# Nanobody variants against ThiS

The target is thiamine biosynthesis protein ThiS from Methanosphaera: MTIKLINKKDIKDIEISENTTIADILKKEEIPIETVVVKLNGDTVTEDEKVKNGDELEIIKVIYGG

Our starting nanobody, numbered sequentially rather than by an antibody scheme, is: QWQLVESGGGLVQAGGSLRLSCTASGFTFSDLRIGWYRQTAGNEREWVAFIAPSGTTFYADSVEGRFTISRDNAKNTVYLQMNSLKPEDTAVYYCAATYVDKERPEAILYWGQGTPVTVSS

Predicted structure:
């Protein structure tokens, strides 16, 4: 199945198997899980959520606060 | 205003155990992804573990199987149980919270003051 991965200006479709979690995708993409949070179809979700065919996964950078 | 306060650091022999605590105030605790970083002199802070609002846990490879992170939402507290400690675990341990504002494009990471841990051989 295919999902759209949005990482700032980098937008691509990726092929994944069923039962893939967001954490699995981050590992495959070599994105350290602690450096980002994610939105799935516009909703902020936890990294243990599974994705479905046609989902939109947006990567949001964690920045240092005051 | 918010605070993160670490406690439980100290001196322990290799092979021993230590439990760190982090109490958060000024946030809605159940919304926070809370974790631990550590720092040795002259190095950047290294991620150790975090626990998501859902309760799901994630660990750095170097500590997986030895450390356990947990949260108690009623006490606004996150714990890091450190077992099978090695001299390499010697560092200042920082509690850190990640806050997600629905109105902002980035998530914000906040730190506590740190609690020192020394593991002697």
């Amino acid at each position: 199945m295919t999902i759209k991965l949005i990482n700032k200006k980098d937008i691509k479709d990726i092929e994944i198997s069923e039962n893939t979690t967001i954490a699995d995708i981050l590992k495959k993409e070599e994105i350290p899980i602690e450096t980002v949070v994610v939105k799935l179809n516009g909703d902020t979700v936890t990294e243990d959520e599974k994705v479905k065919n046609g989902d939109e996964l947006e990567i949001i950078k964690v920045i240092y606060g005051g | 205003q918010w605070q993160l306060v670490e406690s439980g650091g100290g001196l322990v022999q290799a092979g021993g155990s230590l439990r760190l605590s982090c109490t958060a105030s000024g946030f809605t605790f159940s919304d926070l992804r809370i974790g631990w970083y550590r720092q040795t002199a002259g190095n950047e802070r290294e991620w150790v573990a975090f626990i998501a609002p859902s309760g799901t846990t994630f660990y750095a490879d170097s500590v997986e199987g030895r450390f356990t992170i947990s949260r108690d939402n009623a006490k606004n507290t996150v714990y890091l149980q450190m077992n099978s400690l090695k001299p390499e675990d010697t560092a200042v341990y920082y509690c850190a919270a990640t806050y997600v504002d629905k109105e902002r494009p980035e998530a914000i990471l906040y730190w506590g003051q740190g609690t020192p841990v020394t593991v002697s051989s």

Every structure and binding effect we discuss is predicted; nothing has been measured.

## p.Arg33Tyr and p.Phe58Tyr

For the candidate with p.Arg33Tyr in CDR1 and p.Phe58Tyr in CDR2, we'd expect far weaker binding than for the parent sequence, our best design so far. The binder's Arg33 hydrogen-bonds to the backbone of target Glu34 and Val36 and forms a salt bridge with target Glu47. Tyrosine lacks that charge and those multiple donors, a plausible cause, but the candidate has no reliable pose to inspect. We keep neither change.

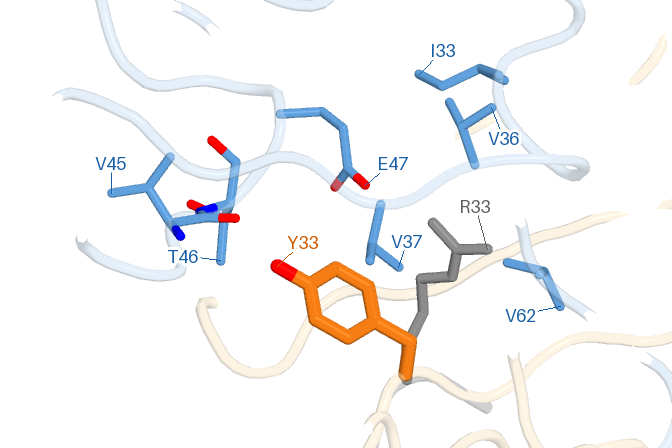
Here p.Arg33Tyr is overlaid on the parent's pose near target Val36 and Glu47, with the old side chain gray, the new orange and target residues blue. In every panel, a dashed line is a polar contact in that particular model; a bond that most other predictions lack is treated as absent in the text.

## p.Arg33Trp and p.Ile108Phe

Predicted affinity following p.Arg33Trp and p.Ile108Phe turns out far lower. Bulky rings replace both the arginine and a CDR3 isoleucine that rests on target Ile63. No convincing complex emerges, and either change could be responsible, so we drop both.

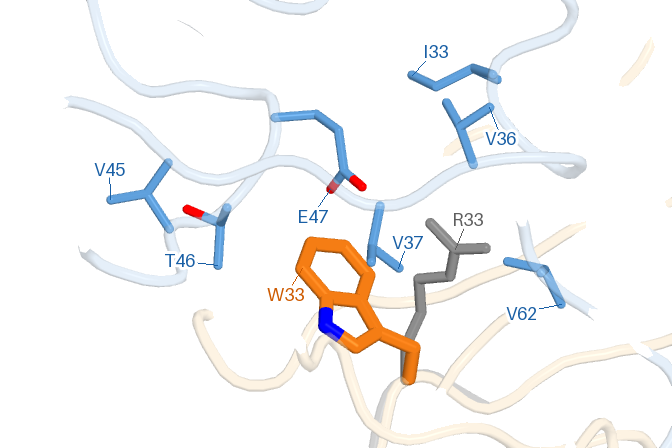
We see p.Arg33Trp overlaid on the parent's pose near target Val36 and Glu47.

## p.Phe58Tyr

Placed alone in the parent sequence, p.Phe58Tyr leaves predicted binding about where it was. Phenylalanine contacts target Ala23, Ile33 and Glu47, while tyrosine retains only Ile33. We don't keep it, but this tolerance points to p.Arg33Tyr as the first candidate's problem.

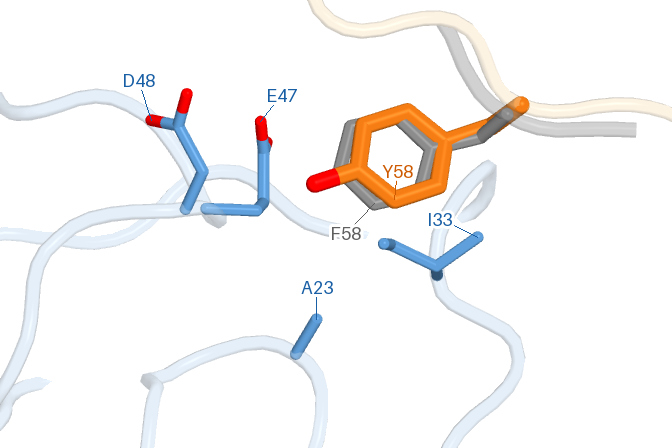
This is p.Phe58Tyr beside target Ala23, Ile33 and Glu47.

## p.Arg104Met

For p.Arg104Met, we'd expect binding on par with the parent sequence's. This CDR3 arginine only grazes target Ile63, and methionine finds no lasting contact, so little seems at stake. Arginine stays.

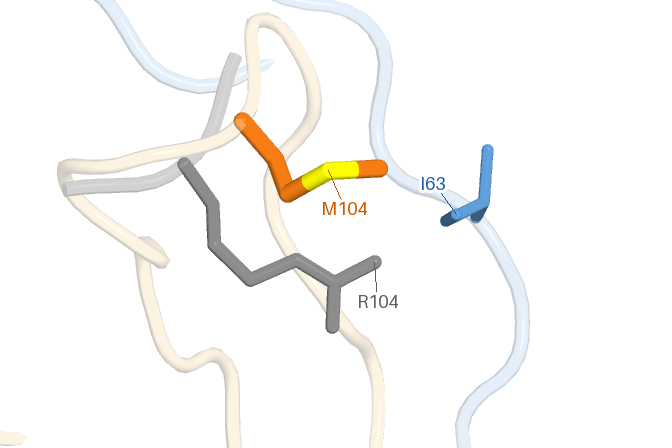
Here is p.Arg104Met with target Ile63.

## p.Pro105Asp

Computed affinity following p.Pro105Asp turns out higher. The CDR3 proline hardly reaches target Ile60, whereas aspartate forms a salt bridge with target Lys39. That gain may outweigh both the like charge of nearby target Glu58 and the lost packing of binder Glu106 against target Ile63, though simply removing proline could also help. This becomes the parent sequence.

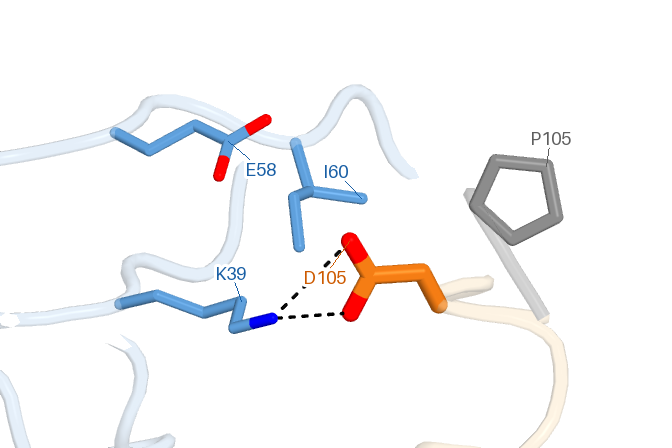
We see p.Pro105Asp among target Lys39, Glu58 and Ile60.

## p.Val100Leu and p.Ile108Val

Together, p.Val100Leu and p.Ile108Val in CDR3 leave modelled binding essentially where it was. Leucine keeps target Thr44 but loses Val37, and the shorter valine at binder position 108 still meets target Ile63. These modest size changes appear tolerated, but we don't carry them forward.

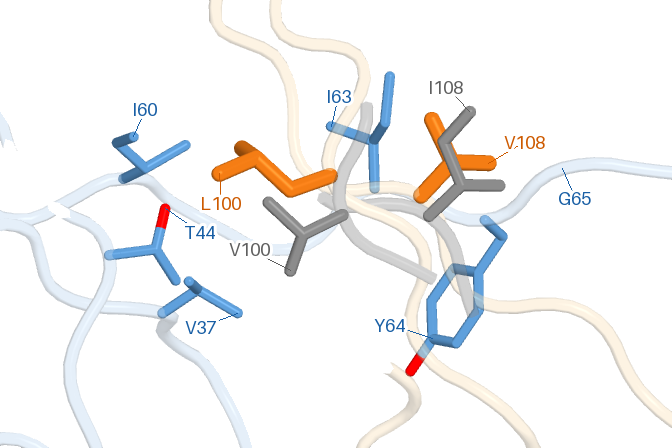
Here are p.Val100Leu and p.Ile108Val with target Val37, Thr44 and Ile63.

## p.Ala52Phe and p.Ala107Gly

With p.Ala52Phe in CDR2 and p.Ala107Gly in CDR3, we'd expect weaker binding. Glycine still makes backbone hydrogen bonds, but lacks the methyl group that sits against target Val37 and Val62. Phenylalanine extends its position's contacts from target Thr46 to Glu47 and Asp48, while binder Phe50 and Phe58 lose touch with that glutamate. Either loss of packing could explain the decline, and the parent sequence stands.

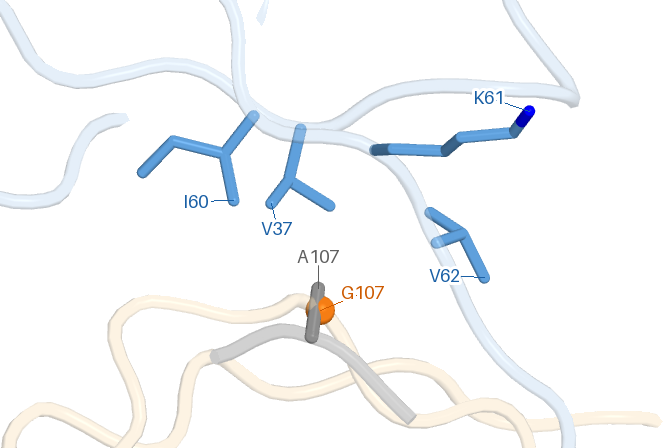
This is p.Ala107Gly beside target Val37 and Val62.

## p.Phe58Tyr in the Asp105 background

Predicted affinity following p.Phe58Tyr is again about unchanged. This time tyrosine holds target Ala23 and Ile33 and gives up Glu47. The hydroxyl seems to add nothing, so phenylalanine stays.

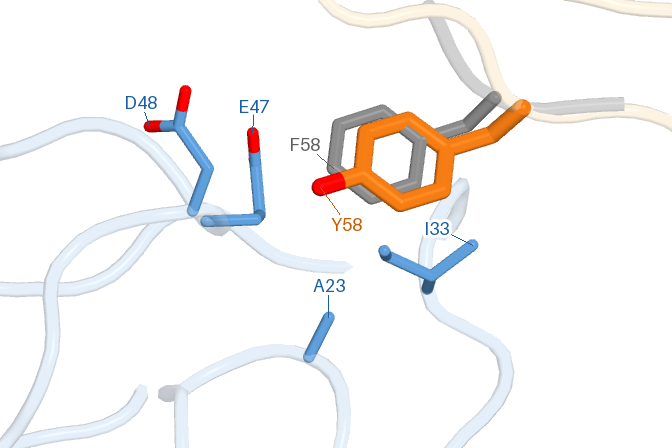
We see p.Phe58Tyr with target Ala23, Ile33 and Glu47.

## p.Ser54Tyr and p.Ala107Asn

Placed in the parent sequence, p.Ser54Tyr and p.Ala107Asn shift predicted binding sharply for the worse. The binder's Ser54, in CDR2, only brushes target Thr46 and Asp48, while its Ala107 nestles against target Val37 and Val62. A larger, polar asparagine probably suits those valines poorly, but with no dependable pose we can't clear the tyrosine either. Both changes are dropped.

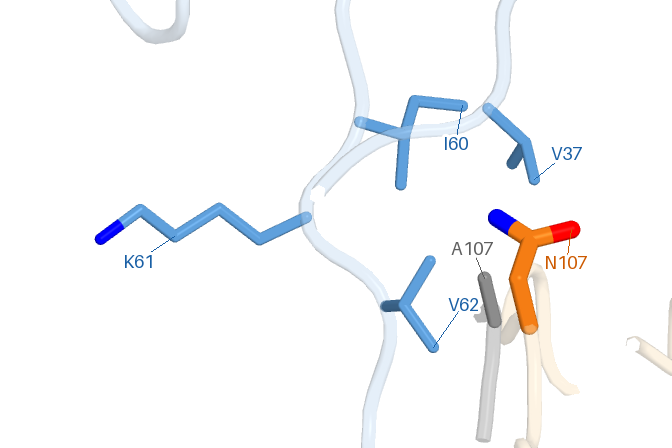
Here is p.Ala107Asn with target Val37 and Val62.

## p.Arg33Thr

For p.Arg33Thr, we'd expect far weaker binding than for the parent sequence. No trustworthy pose results, and this time the change stands alone. Threonine is presumably too short to reach the target backbone at Glu34 and Val36, and it offers target Glu47 no positive charge. With small and large replacements faring alike, we infer that arginine's particular chemistry matters, and we keep it.

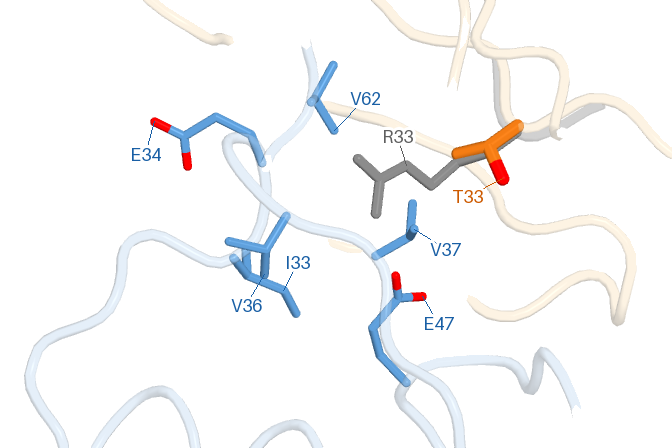
This is p.Arg33Thr overlaid on the parent's pose near target Glu34, Val36 and Glu47.

## p.Ser54Thr and p.Leu109Tyr

Modelled affinity following p.Ser54Thr and p.Leu109Tyr turns out lower. Threonine settles against target Thr46 and Asp48, hydrogen-bonding to the latter. In CDR3, tyrosine keeps leucine's contact with target Tyr64 and adds Val62 and a hydrogen bond to the Glu34 backbone.

However, its own backbone bond to target Ile63 disappears, as does the contact of binder Tyr110 with target Gly65. That backbone pairing may be worth more than the additions. We keep neither change.

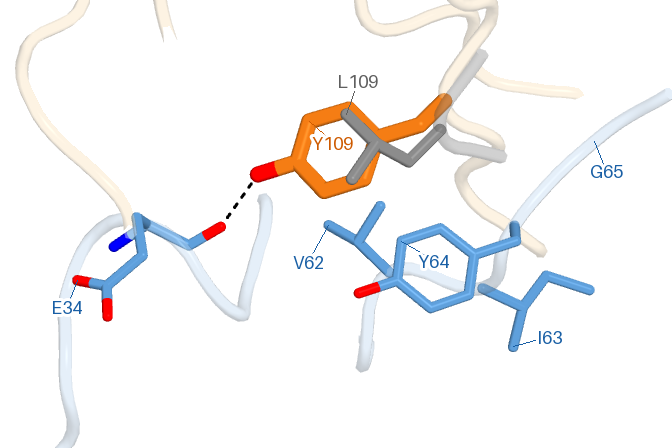
We see p.Leu109Tyr with target Glu34 and Val62 through Gly65.

## p.Ile34Met and p.Thr98Val

In the parent sequence, p.Ile34Met and p.Thr98Val shift predicted binding favorably. At binder position 34, in CDR1, neither residue steadily touches the target. At position 98, in CDR3, both lean on target Val62. Trading a hydroxyl for a methyl plausibly suits that nonpolar neighbor, but the contacts don't explain the gain, and binder Phe50 even loses target Glu47. Both changes join the parent sequence.

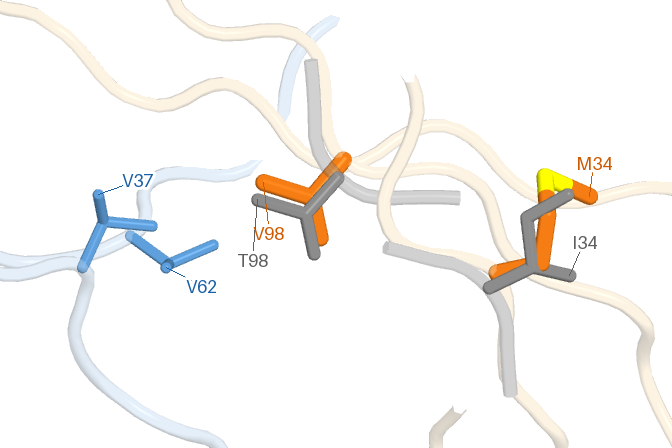
Here are p.Ile34Met and p.Thr98Val with target Val37 and Val62.

## p.Asp105Asn and p.Glu106Gln

For p.Asp105Asn with p.Glu106Gln, we'd expect binding on par with the parent sequence's. Asparagine trades the salt bridge for hydrogen bonds to target Lys39 and Glu58, plus contact with Ile60. Binder residue 106 only skims that isoleucine either way. Negative charge therefore looks dispensable here, though the parent sequence stays.

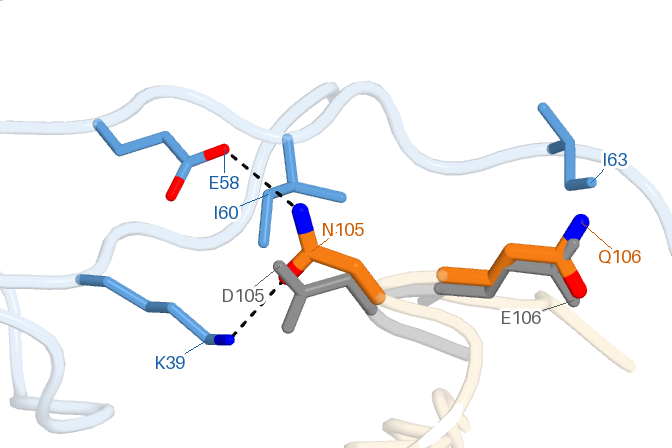
We see p.Asp105Asn and p.Glu106Gln near target Lys39, Glu58 and Ile60.

## p.Phe58Met and p.Leu109Tyr

Predicted affinity following p.Phe58Met and p.Leu109Tyr turns out far lower. Methionine removes the ring lying against target Ala23, Ile33 and Glu47, and tyrosine may again disturb the backbone pairing with target Ile63. Without a credible pose or either change tried alone, we can't divide the blame. We discard both.

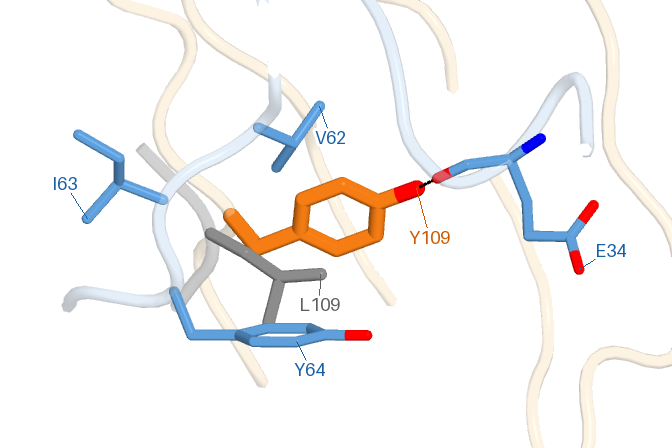
This is p.Leu109Tyr with target Glu34, Val62, Ile63 and Tyr64.

## p.Ala52His and p.Asp105Tyr

Placed in the parent sequence, p.Ala52His and p.Asp105Tyr shift computed binding strongly for the better. Histidine keeps alanine's contact with target Thr46 and adds a hydrogen bond to Glu47. Around it, binder Phe50 regains target Glu47 and binder Phe58 reaches target Asp48. Binder Thr56 gives up its packing and hydrogen bond with that aspartate and meets target Thr46 instead.

Tyrosine surrenders the salt bridge to target Lys39, but hydrogen-bonds to target Glu58 and lies against both Glu58 and Ile60. It also removes a like-charge pairing. Each ring offers a donor to an acidic residue, which may explain the gain, although we can't credit either alone. This becomes the parent sequence.

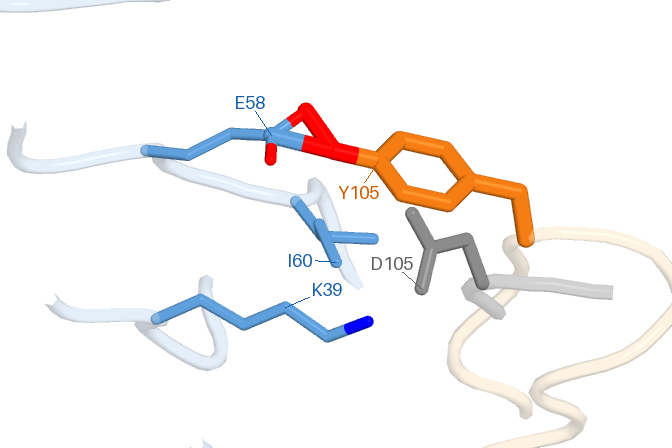
Here is p.Asp105Tyr among target Lys39, Glu58 and Ile60.

## p.Tyr105His and p.Leu109Ile

With p.Tyr105His and p.Leu109Ile, we'd expect binding much like the parent sequence's. Histidine loses target Ile60 but retains the hydrogen bond and packing with Glu58. Isoleucine, like leucine, touches target Val62 and pairs its backbone with Ile63 and Gly65. The important interactions seem to survive, but we adopt neither change.

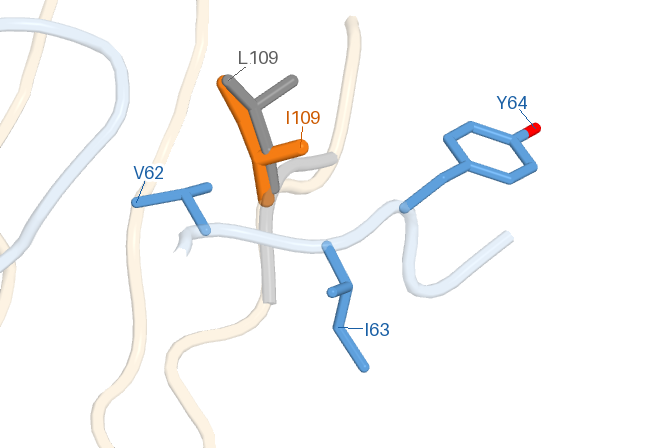
We see p.Leu109Ile beside target Val62, Ile63 and Tyr64.

## What ThiS wants from a binder

Our best design carries p.Ile34Met, p.Ala52His, p.Thr98Val and p.Pro105Tyr, and is predicted to bind far more strongly than the start: QWQLVESGGGLVQAGGSLRLSCTASGFTFSDLRMGWYRQTAGNEREWVAFIHPSGTTFYADSVEGRFTISRDNAKNTVYLQMNSLKPEDTAVYYCAAVYVDKERYEAILYWGQGTPVTVSS

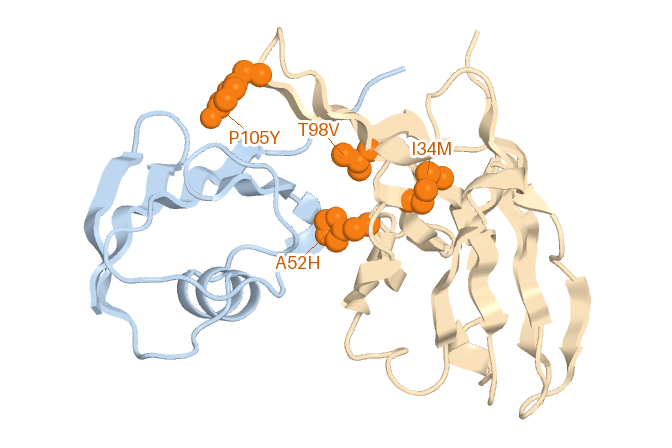
The whole complex shows the target in pale blue and the binder in pale orange, with side chains that differ from the start as orange spheres.

The predictions favor arginine at binder position 33, donating hydrogen bonds to the target backbone at Glu34 and Val36. Those bonds persist in the final model, although the salt bridge does not. They also favor an aromatic ring at binder position 58, which joins binder Trp47 and Phe50 around target Ile33.

Along CDR3, they favor backbone pairing with target Ile63 and Gly65, and aliphatic side chains against target Val62: alanine at binder position 107, leucine or isoleucine at 109, and possibly valine at 98. Facing target Glu47 and Glu58, they favor rings that can hydrogen-bond, with histidine at binder position 52 alongside tyrosine or histidine at 105.

The clearest thing to avoid is replacing binder Arg33. Glycine or asparagine at 107 and tyrosine at 109 also look unfavorable, though we see them only in paired changes. Extra contacts, as we've seen, need not improve predicted binding when existing packing or backbone bonds are lost.